The target was a YbgC/FadM family acyl-CoA thioesterase from Alphaproteobacteria, possibly a single domain of it, and the binder was a nanobody. The structures were computed, and the effects on binding, however plausible, are predictions rather than measurements.

Target sequence: MEADAEAGQRGREEHAFPVRIYYEDTDAGGIVYHAAYLRFAERARTELLRQLGYSNRCIAFAVVDCTVRYRRPARLDDALEVRTRPVEVGGATLSLAQSIWRAGELLVTLRIRIASLGDNGRPRRLPARLRHDFAQLQGEMGEG

Starting nanobody: EVQLVESGGGLVQAGGSLRLSCVASGIIDDSYWMAWYRQPPGNERDWVATIGRSFRKYADSVKGRFTVSRDNAKNTLYLQMNSLEPEDTATYYCWDPYNQIWGQGTLVTVSS

The two are predicted to dock like this:
Amino acid sequence: MEADAEAGQRGREEHAFPVRIYYEDTDAGGIVYHAAYLRFAERARTELLRQLGYSNRCIAFAVVDCTVRYRRPARLDDALEVRTRPVEVGGATLSLAQSIWRAGELLVTLRIRIASLGDNGRPRRLPARLRHDFAQLQGEMGEG
Amino acid sequence: EVQLVESGGGLVQAGGSLRLSCVASGIIDDSYWMAWYRQPPGNERDWVATIGRSFRKYADSVKGRFTVSRDNAKNTLYLQMNSLEPEDTATYYCWDPYNQIWGQGTLVTVSS
Repeated sequence: MEADAEAGQRGREEHAFPVRIYYEDTDAGGIVYHAAYLRFAERARTELLRQLGYSNRCIAFAVVDCTVRYRRPARLDDALEVRTRPVEVGGATLSLAQSIWRAGELLVTLRIRIASLGDNGRPRRLPARLRHDFAQLQGEMGEG
Repeated sequence: EVQLVESGGGLVQAGGSLRLSCVASGIIDDSYWMAWYRQPPGNERDWVATIGRSFRKYADSVKGRFTVSRDNAKNTLYLQMNSLEPEDTATYYCWDPYNQIWGQGTLVTVSS
């Protein structure tokens, strides 16, 4: 219960992104390649940022570290949902918890830390507005 | 298949108000984020507001003047626009990012 509750966050604000599994995502046996889940998670993060107003703003991110736990495989034709919530907002990095579901069944969990990149490709401090947005999502505070 | 239909656009004088509606043909609920975008004449489509379960965010240009809300019983997303400025002139679009569906848009013209 505790592990699944953390991955699925009861009543907390989470962003949801749908994914349909196609042949290109699977091996010969119809099982999704372990690396494909990273691509699904990245697309979900990209869409989350776009909906917070950061798409097309030239904010570049790089993954600093990523931990993935594979509980059950996804298969050809599965309809998946990637859920994303922030877990830590630092000065230059943002840590996110992501989970991948097939209906009510948890398949994969990820913990990802990303860093904002400057024009020279080096890490830089997160924009203050972005830090505030993710802090609000983490604290479940609505705009008042 | 979800379809989105915006309404409520029109011509309004600066300082006025309008309320836009976006009716979804399928069920929507507060578990999923929805958004408003706008496309000023001759320009790219810009993000305006996003609404989640307990979360609402606005572009700086509309903060304090626009309010996003939804009525799940009516499958409808709203954008209340107050203190309108000529710069708010645009076609306004409802966006369902989960289903990746745009509405057809509703034109808002703010005269000076």

Residues are numbered sequentially along each chain, without an antibody numbering scheme.

In the starting model, the nanobody's W33 (CDR1) lay among target H15, L48, Q51, L52 and L137 and hydrogen-bonded to target E13. From CDR2, R53 and S54 also bonded to E13, F55 rested against target E13, L52 and L137, T50 bonded to the backbone of target Q51, and K57 formed a salt bridge with target D133.

The nanobody's Y32 (CDR1) and Y98 (CDR3) reached a target strand at A16, and both hydrogen-bonded to target E81, while P97 leaned on target Q51. From the framework, W47 covered target L52 and G53, and D60 paired with target R129.

## Design 1: R53T

R53T, in CDR2, was predicted to diminish binding relative to the starting design. The arginine had bonded to target E13 through its backbone, and the threonine variant could not be placed reliably. Since any residue could offer such a bond, threonine's branching next to the backbone may have disturbed the loop's shape. The edit was dropped.

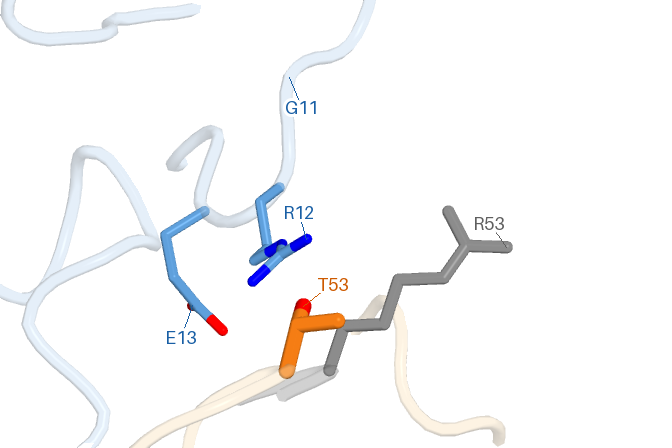
R53T beside target G11, R12 and E13, with the old side chain gray, the new one orange and target residues blue. Throughout, dashed lines are the polar contacts of just the one model drawn; the text follows the consensus of the predictions, so the two can differ.

## Design 2: T50I

With T50I, also in CDR2, predicted binding diminished sharply. The threonine had hydrogen-bonded to the backbone of target Q51, at the end of a helix. Isoleucine is larger and has no hydroxyl, so it probably both crowded the site and left that backbone without a partner. No dependable complex emerged, and T50 stayed.

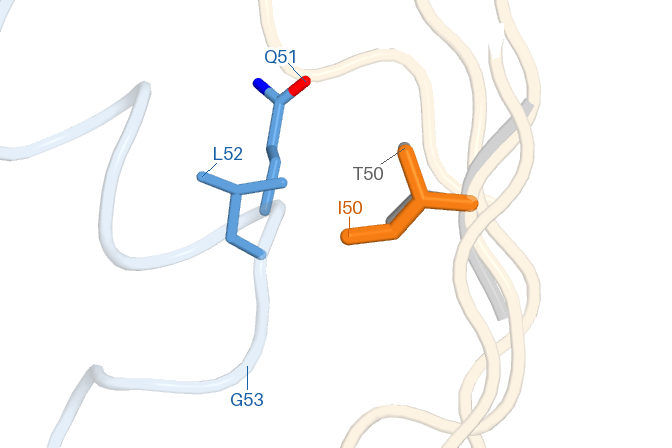
T50I laid onto the earlier design's pose, with target Q51, L52 and G53.

## Design 3: Y98E

The CDR3 edit Y98E was predicted to diminish binding greatly. The tyrosine had lain across target A16, P18 and E81 and hydrogen-bonded to E81. The variant's placement was uncertain, but glutamate would remove the ring and bring a negative charge toward an acidic residue. The starting design remained the best design so far.

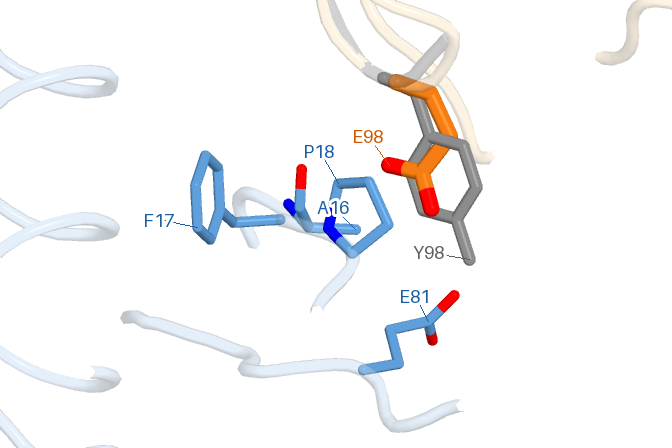
Y98E laid onto the earlier design's pose, with target A16, F17, P18 and E81.

## Design 4: W95F

W95F, at the base of CDR3, was predicted to boost binding greatly. The tryptophan had only grazed target E47, the phenylalanine only grazed target Q51, and the binder's W33 lost its packing against target E13. These contacts do not explain the gain, though the smaller ring may have let the loops settle more favorably. This became the best design so far, and F95 was carried forward.

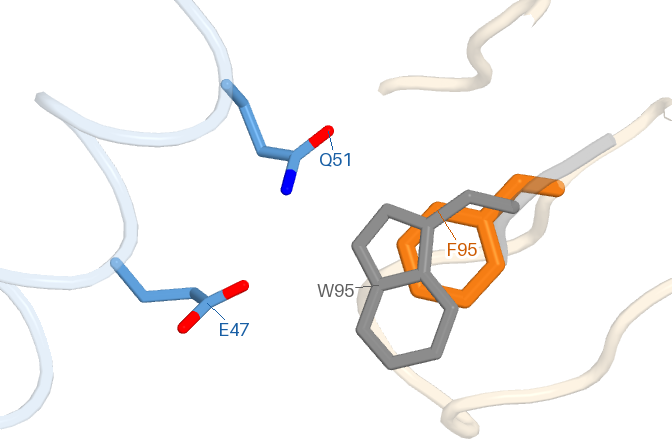
W95F with target E47 and Q51.

## Design 5: Y98M

Y98M was predicted to diminish binding compared with the W95F design. Methionine still lay against target A16, P18 and E81, but lost the tyrosine's hydrogen bond to E81 and the contact it now made with target F17. Elsewhere, the binder's F95 settled against target Q51, and its K57 came near the like-charged target R129. A flexible hydrophobic chain seemed to replace only part of what the ring and hydroxyl supplied, and Y98 was kept.

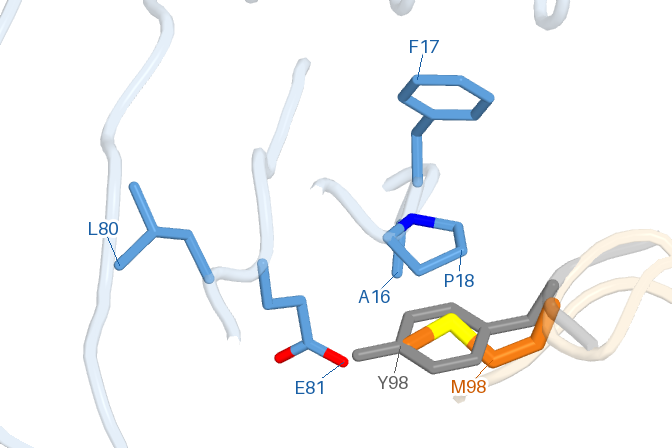
Y98M with target A16, F17, P18, L80 and E81.

## Design 6: W33L

For W33L, in CDR1, the prediction was greatly diminished binding. In the best design so far, the tryptophan spanned target H15, L48, Q51, L52 and L137, with hydrogen bonds to E13 and the backbone of E14. Leucine gave no trustworthy placement, probably because it is too small to fill that surface and has no side-chain donor. It was discarded.

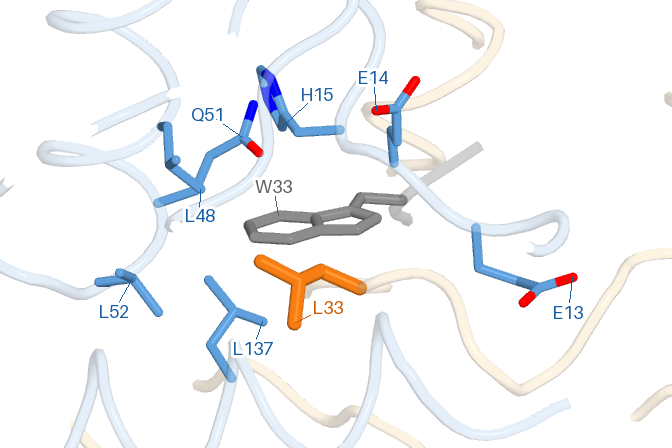
W33L with target E13, E14, H15, L48, Q51, L52 and L137.

## Design 7: W33V

W33V was also predicted to diminish binding severely, and it was set aside. The model found no convincing way to seat the variant. Valine is shorter still than leucine, and would reach little of the patch around target L48, L52 and L137. Together the two edits suggested that hydrophobicity alone could not replace the broad indole ring.

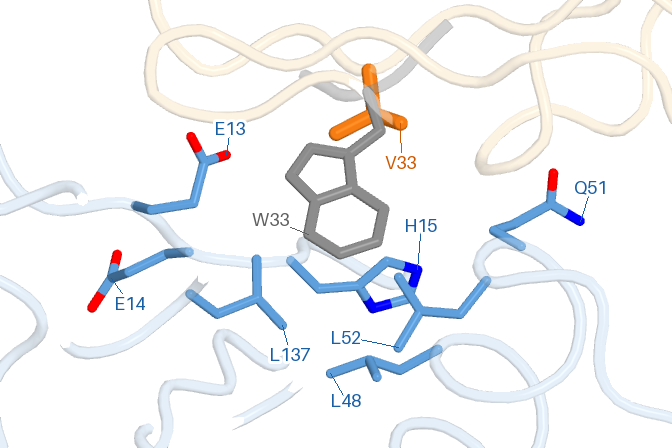
W33V laid onto the earlier design's pose, with target E13, E14, H15, L48, Q51, L52 and L137.

## Design 8: Y98N

Predicted binding diminished steeply with Y98N, and the complex could not be modelled with confidence. Asparagine can donate a hydrogen bond, but is probably too short to reach target E81 as tyrosine did, or to cover A16, F17 and P18. At this position both polar replacements had fared worse than methionine, pointing to a need for nonpolar bulk. Y98 again stayed.

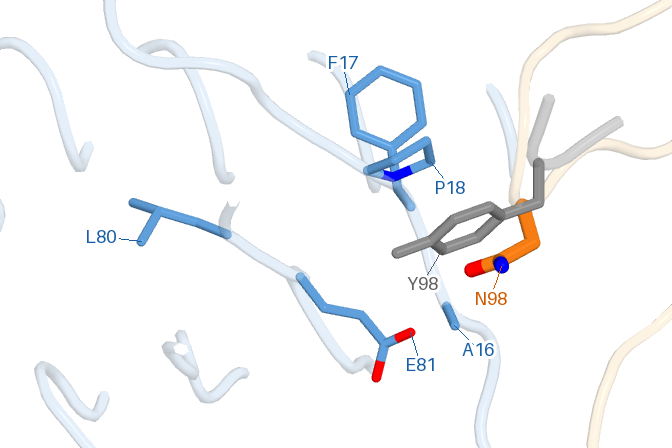
Y98N with target A16, F17, P18, L80 and E81.

## Design 9: F55M

In CDR2, F55M was predicted to diminish binding by a wide margin. The phenylalanine had rested against target E13, L52 and L137, with its backbone bonded to E13. The methionine variant had no reliable position on the target. Although hydrophobic, its flexible chain may have been a poor substitute for a flat, rigid ring, and it was not adopted.

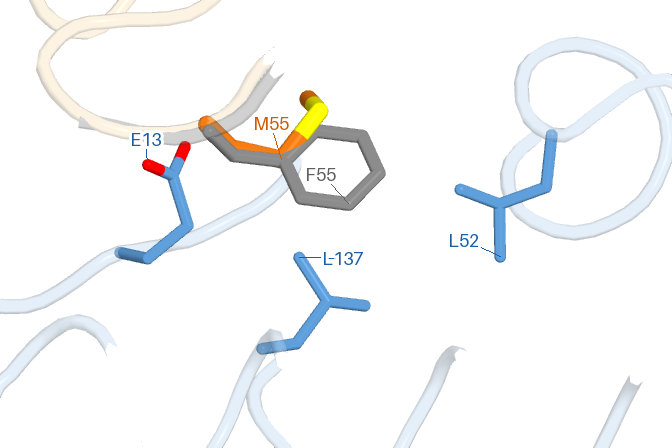
F55M laid onto the earlier design's pose, with target E13, L52 and L137.

## Design 10: S31K

The CDR1 edit S31K was predicted to boost binding. The serine had only brushed target E14 and A16, whereas the longer lysine formed a salt bridge with E81 on a target strand. It also came close to the positive target R83, but the attraction apparently outweighed that repulsion. With K31 and F95 both carried forward, this became the best design so far.

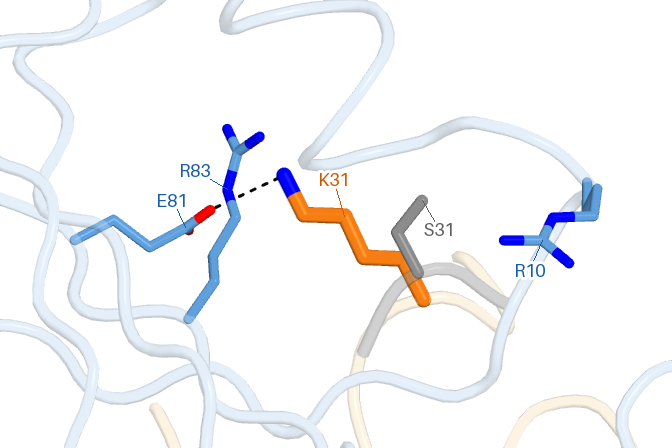
S31K with target R10, E81 and R83.

## Design 11: R53G

R53G was predicted to diminish binding greatly against the new best. The arginine's backbone bond to target E13 disappeared, and glycine made no lasting contact. The binder's W33 and F55 lost their hydrogen bonds to E13 as well, and F55 no longer lay against it. Glycine's flexibility may have loosened the loop that held this glutamate. The edit was dropped.

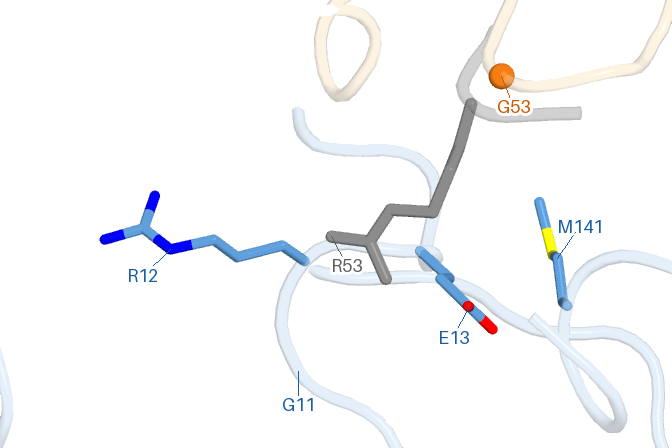
R53G with target G11, R12, E13 and M141.

## Design 12: R53L

R53L left predicted binding essentially unchanged. Leucine preserved the backbone bond to target E13 and added contact with G11 in the same target loop. Arginine's charge therefore seemed dispensable. Arginine and leucine both lack threonine's branching next to the backbone and glycine's freedom, so they may support the same loop shape. Without a gain, R53 was retained.

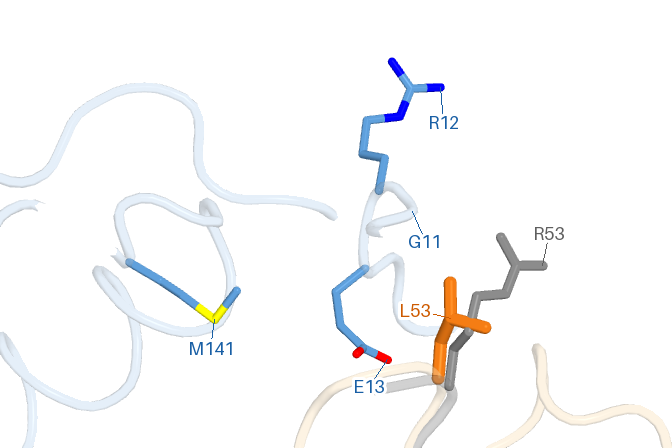
R53L with target G11, R12, E13 and M141.

## Design 13: R56H

Binding was predicted to stay about level with R56H, in CDR2. The arginine had made no persistent contact with the target, and histidine only skimmed target Q136. The position appeared to lie at the margin of the interface, where neither side chain contributed much. The best design so far was unchanged.

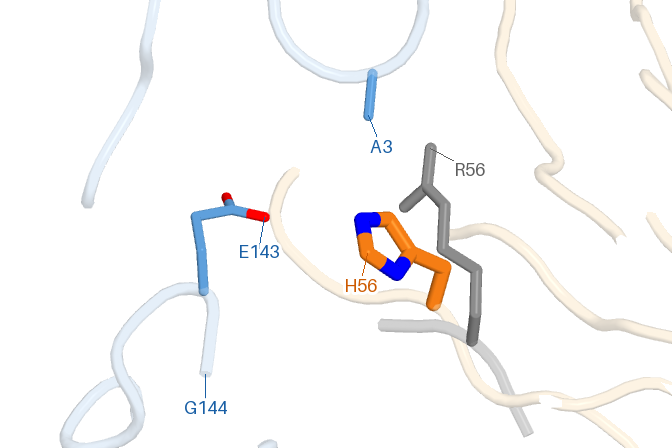
R56H with target A3, E143 and G144.

## Design 14: P97H

P97H, in CDR3, was predicted to diminish binding. Histidine kept the proline's contact with target Q51 and extended it to target R50. The binder's W33 also gained contact with target M141 and its R53 bonded to the backbone of target R12, while its K57 lost a hydrogen bond to target Y54. These shifts do not clearly explain the decline, but proline's rigidity may have helped shape CDR3. P97 was kept.

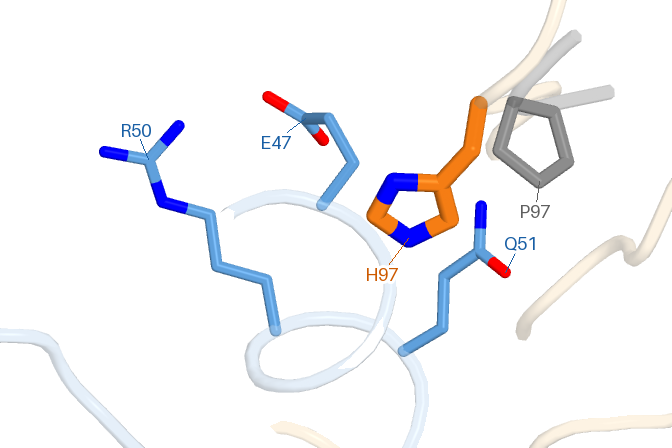
P97H with target E47, R50 and Q51.

## Design 15: F55Q

With F55Q, binding was predicted to diminish heavily, and no credible complex was obtained. Glutamine would put a polar amide where the ring had met target L52 and L137. As with methionine, the loss of a rigid aromatic face was a likely cause. The edit was not retained.

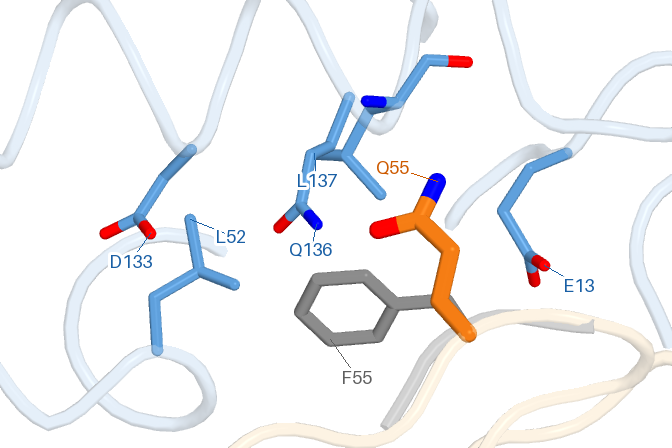
F55Q laid onto the earlier design's pose, with target E13, L52, D133, Q136 and L137.

## The final design

The best overall was design 10, carrying W95F and S31K. Together these edits were predicted to boost binding greatly over the start, although the modelled interface was only moderately confident.

Final nanobody: EVQLVESGGGLVQAGGSLRLSCVASGIIDDKYWMAWYRQPPGNERDWVATIGRSFRKYADSVKGRFTVSRDNAKNTLYLQMNSLEPEDTATYYCFDPYNQIWGQGTLVTVSS

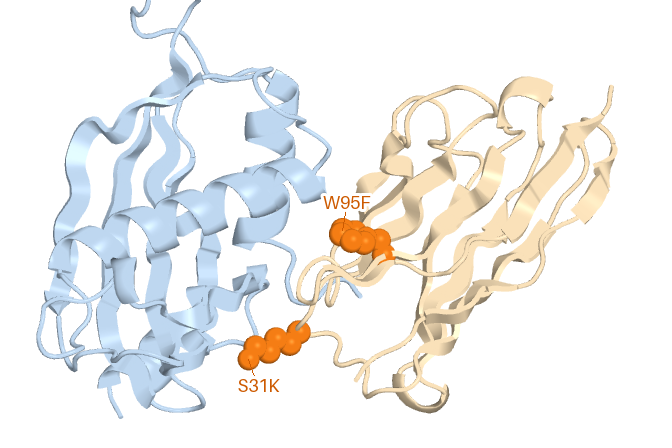
The whole final complex, with the target pale blue, the binder pale orange and the side chains that differ from the start as orange spheres.

## What this target wants from a binder

The predictions favor aromatic side chains at the heart of the interface: the binder's W33 and F55 against target E13, L52 and L137, and its Y98 across target A16 to P18, bonding to E81. Every nonaromatic replacement tried at these positions diminished predicted binding, even the hydrophobic ones.

Around that core, they favor a small hydroxyl-bearing residue at binder position 50 for the backbone of target Q51, and lysine at 31 to pair with target E81. In CDR3 they prefer phenylalanine to tryptophan at 95, and proline to histidine at 97. Binder position 53 appears to need a residue that keeps its backbone bonded to target E13, as arginine and leucine did, while 56 tolerated histidine. The binder's W47, Y32, S54, K57 and D60 also met the target throughout the start and final models, but went untested.

The predictions argue against giving up the core rings, bringing a negative charge toward target E81, placing isoleucine at binder position 50, and using glycine or threonine at binder position 53.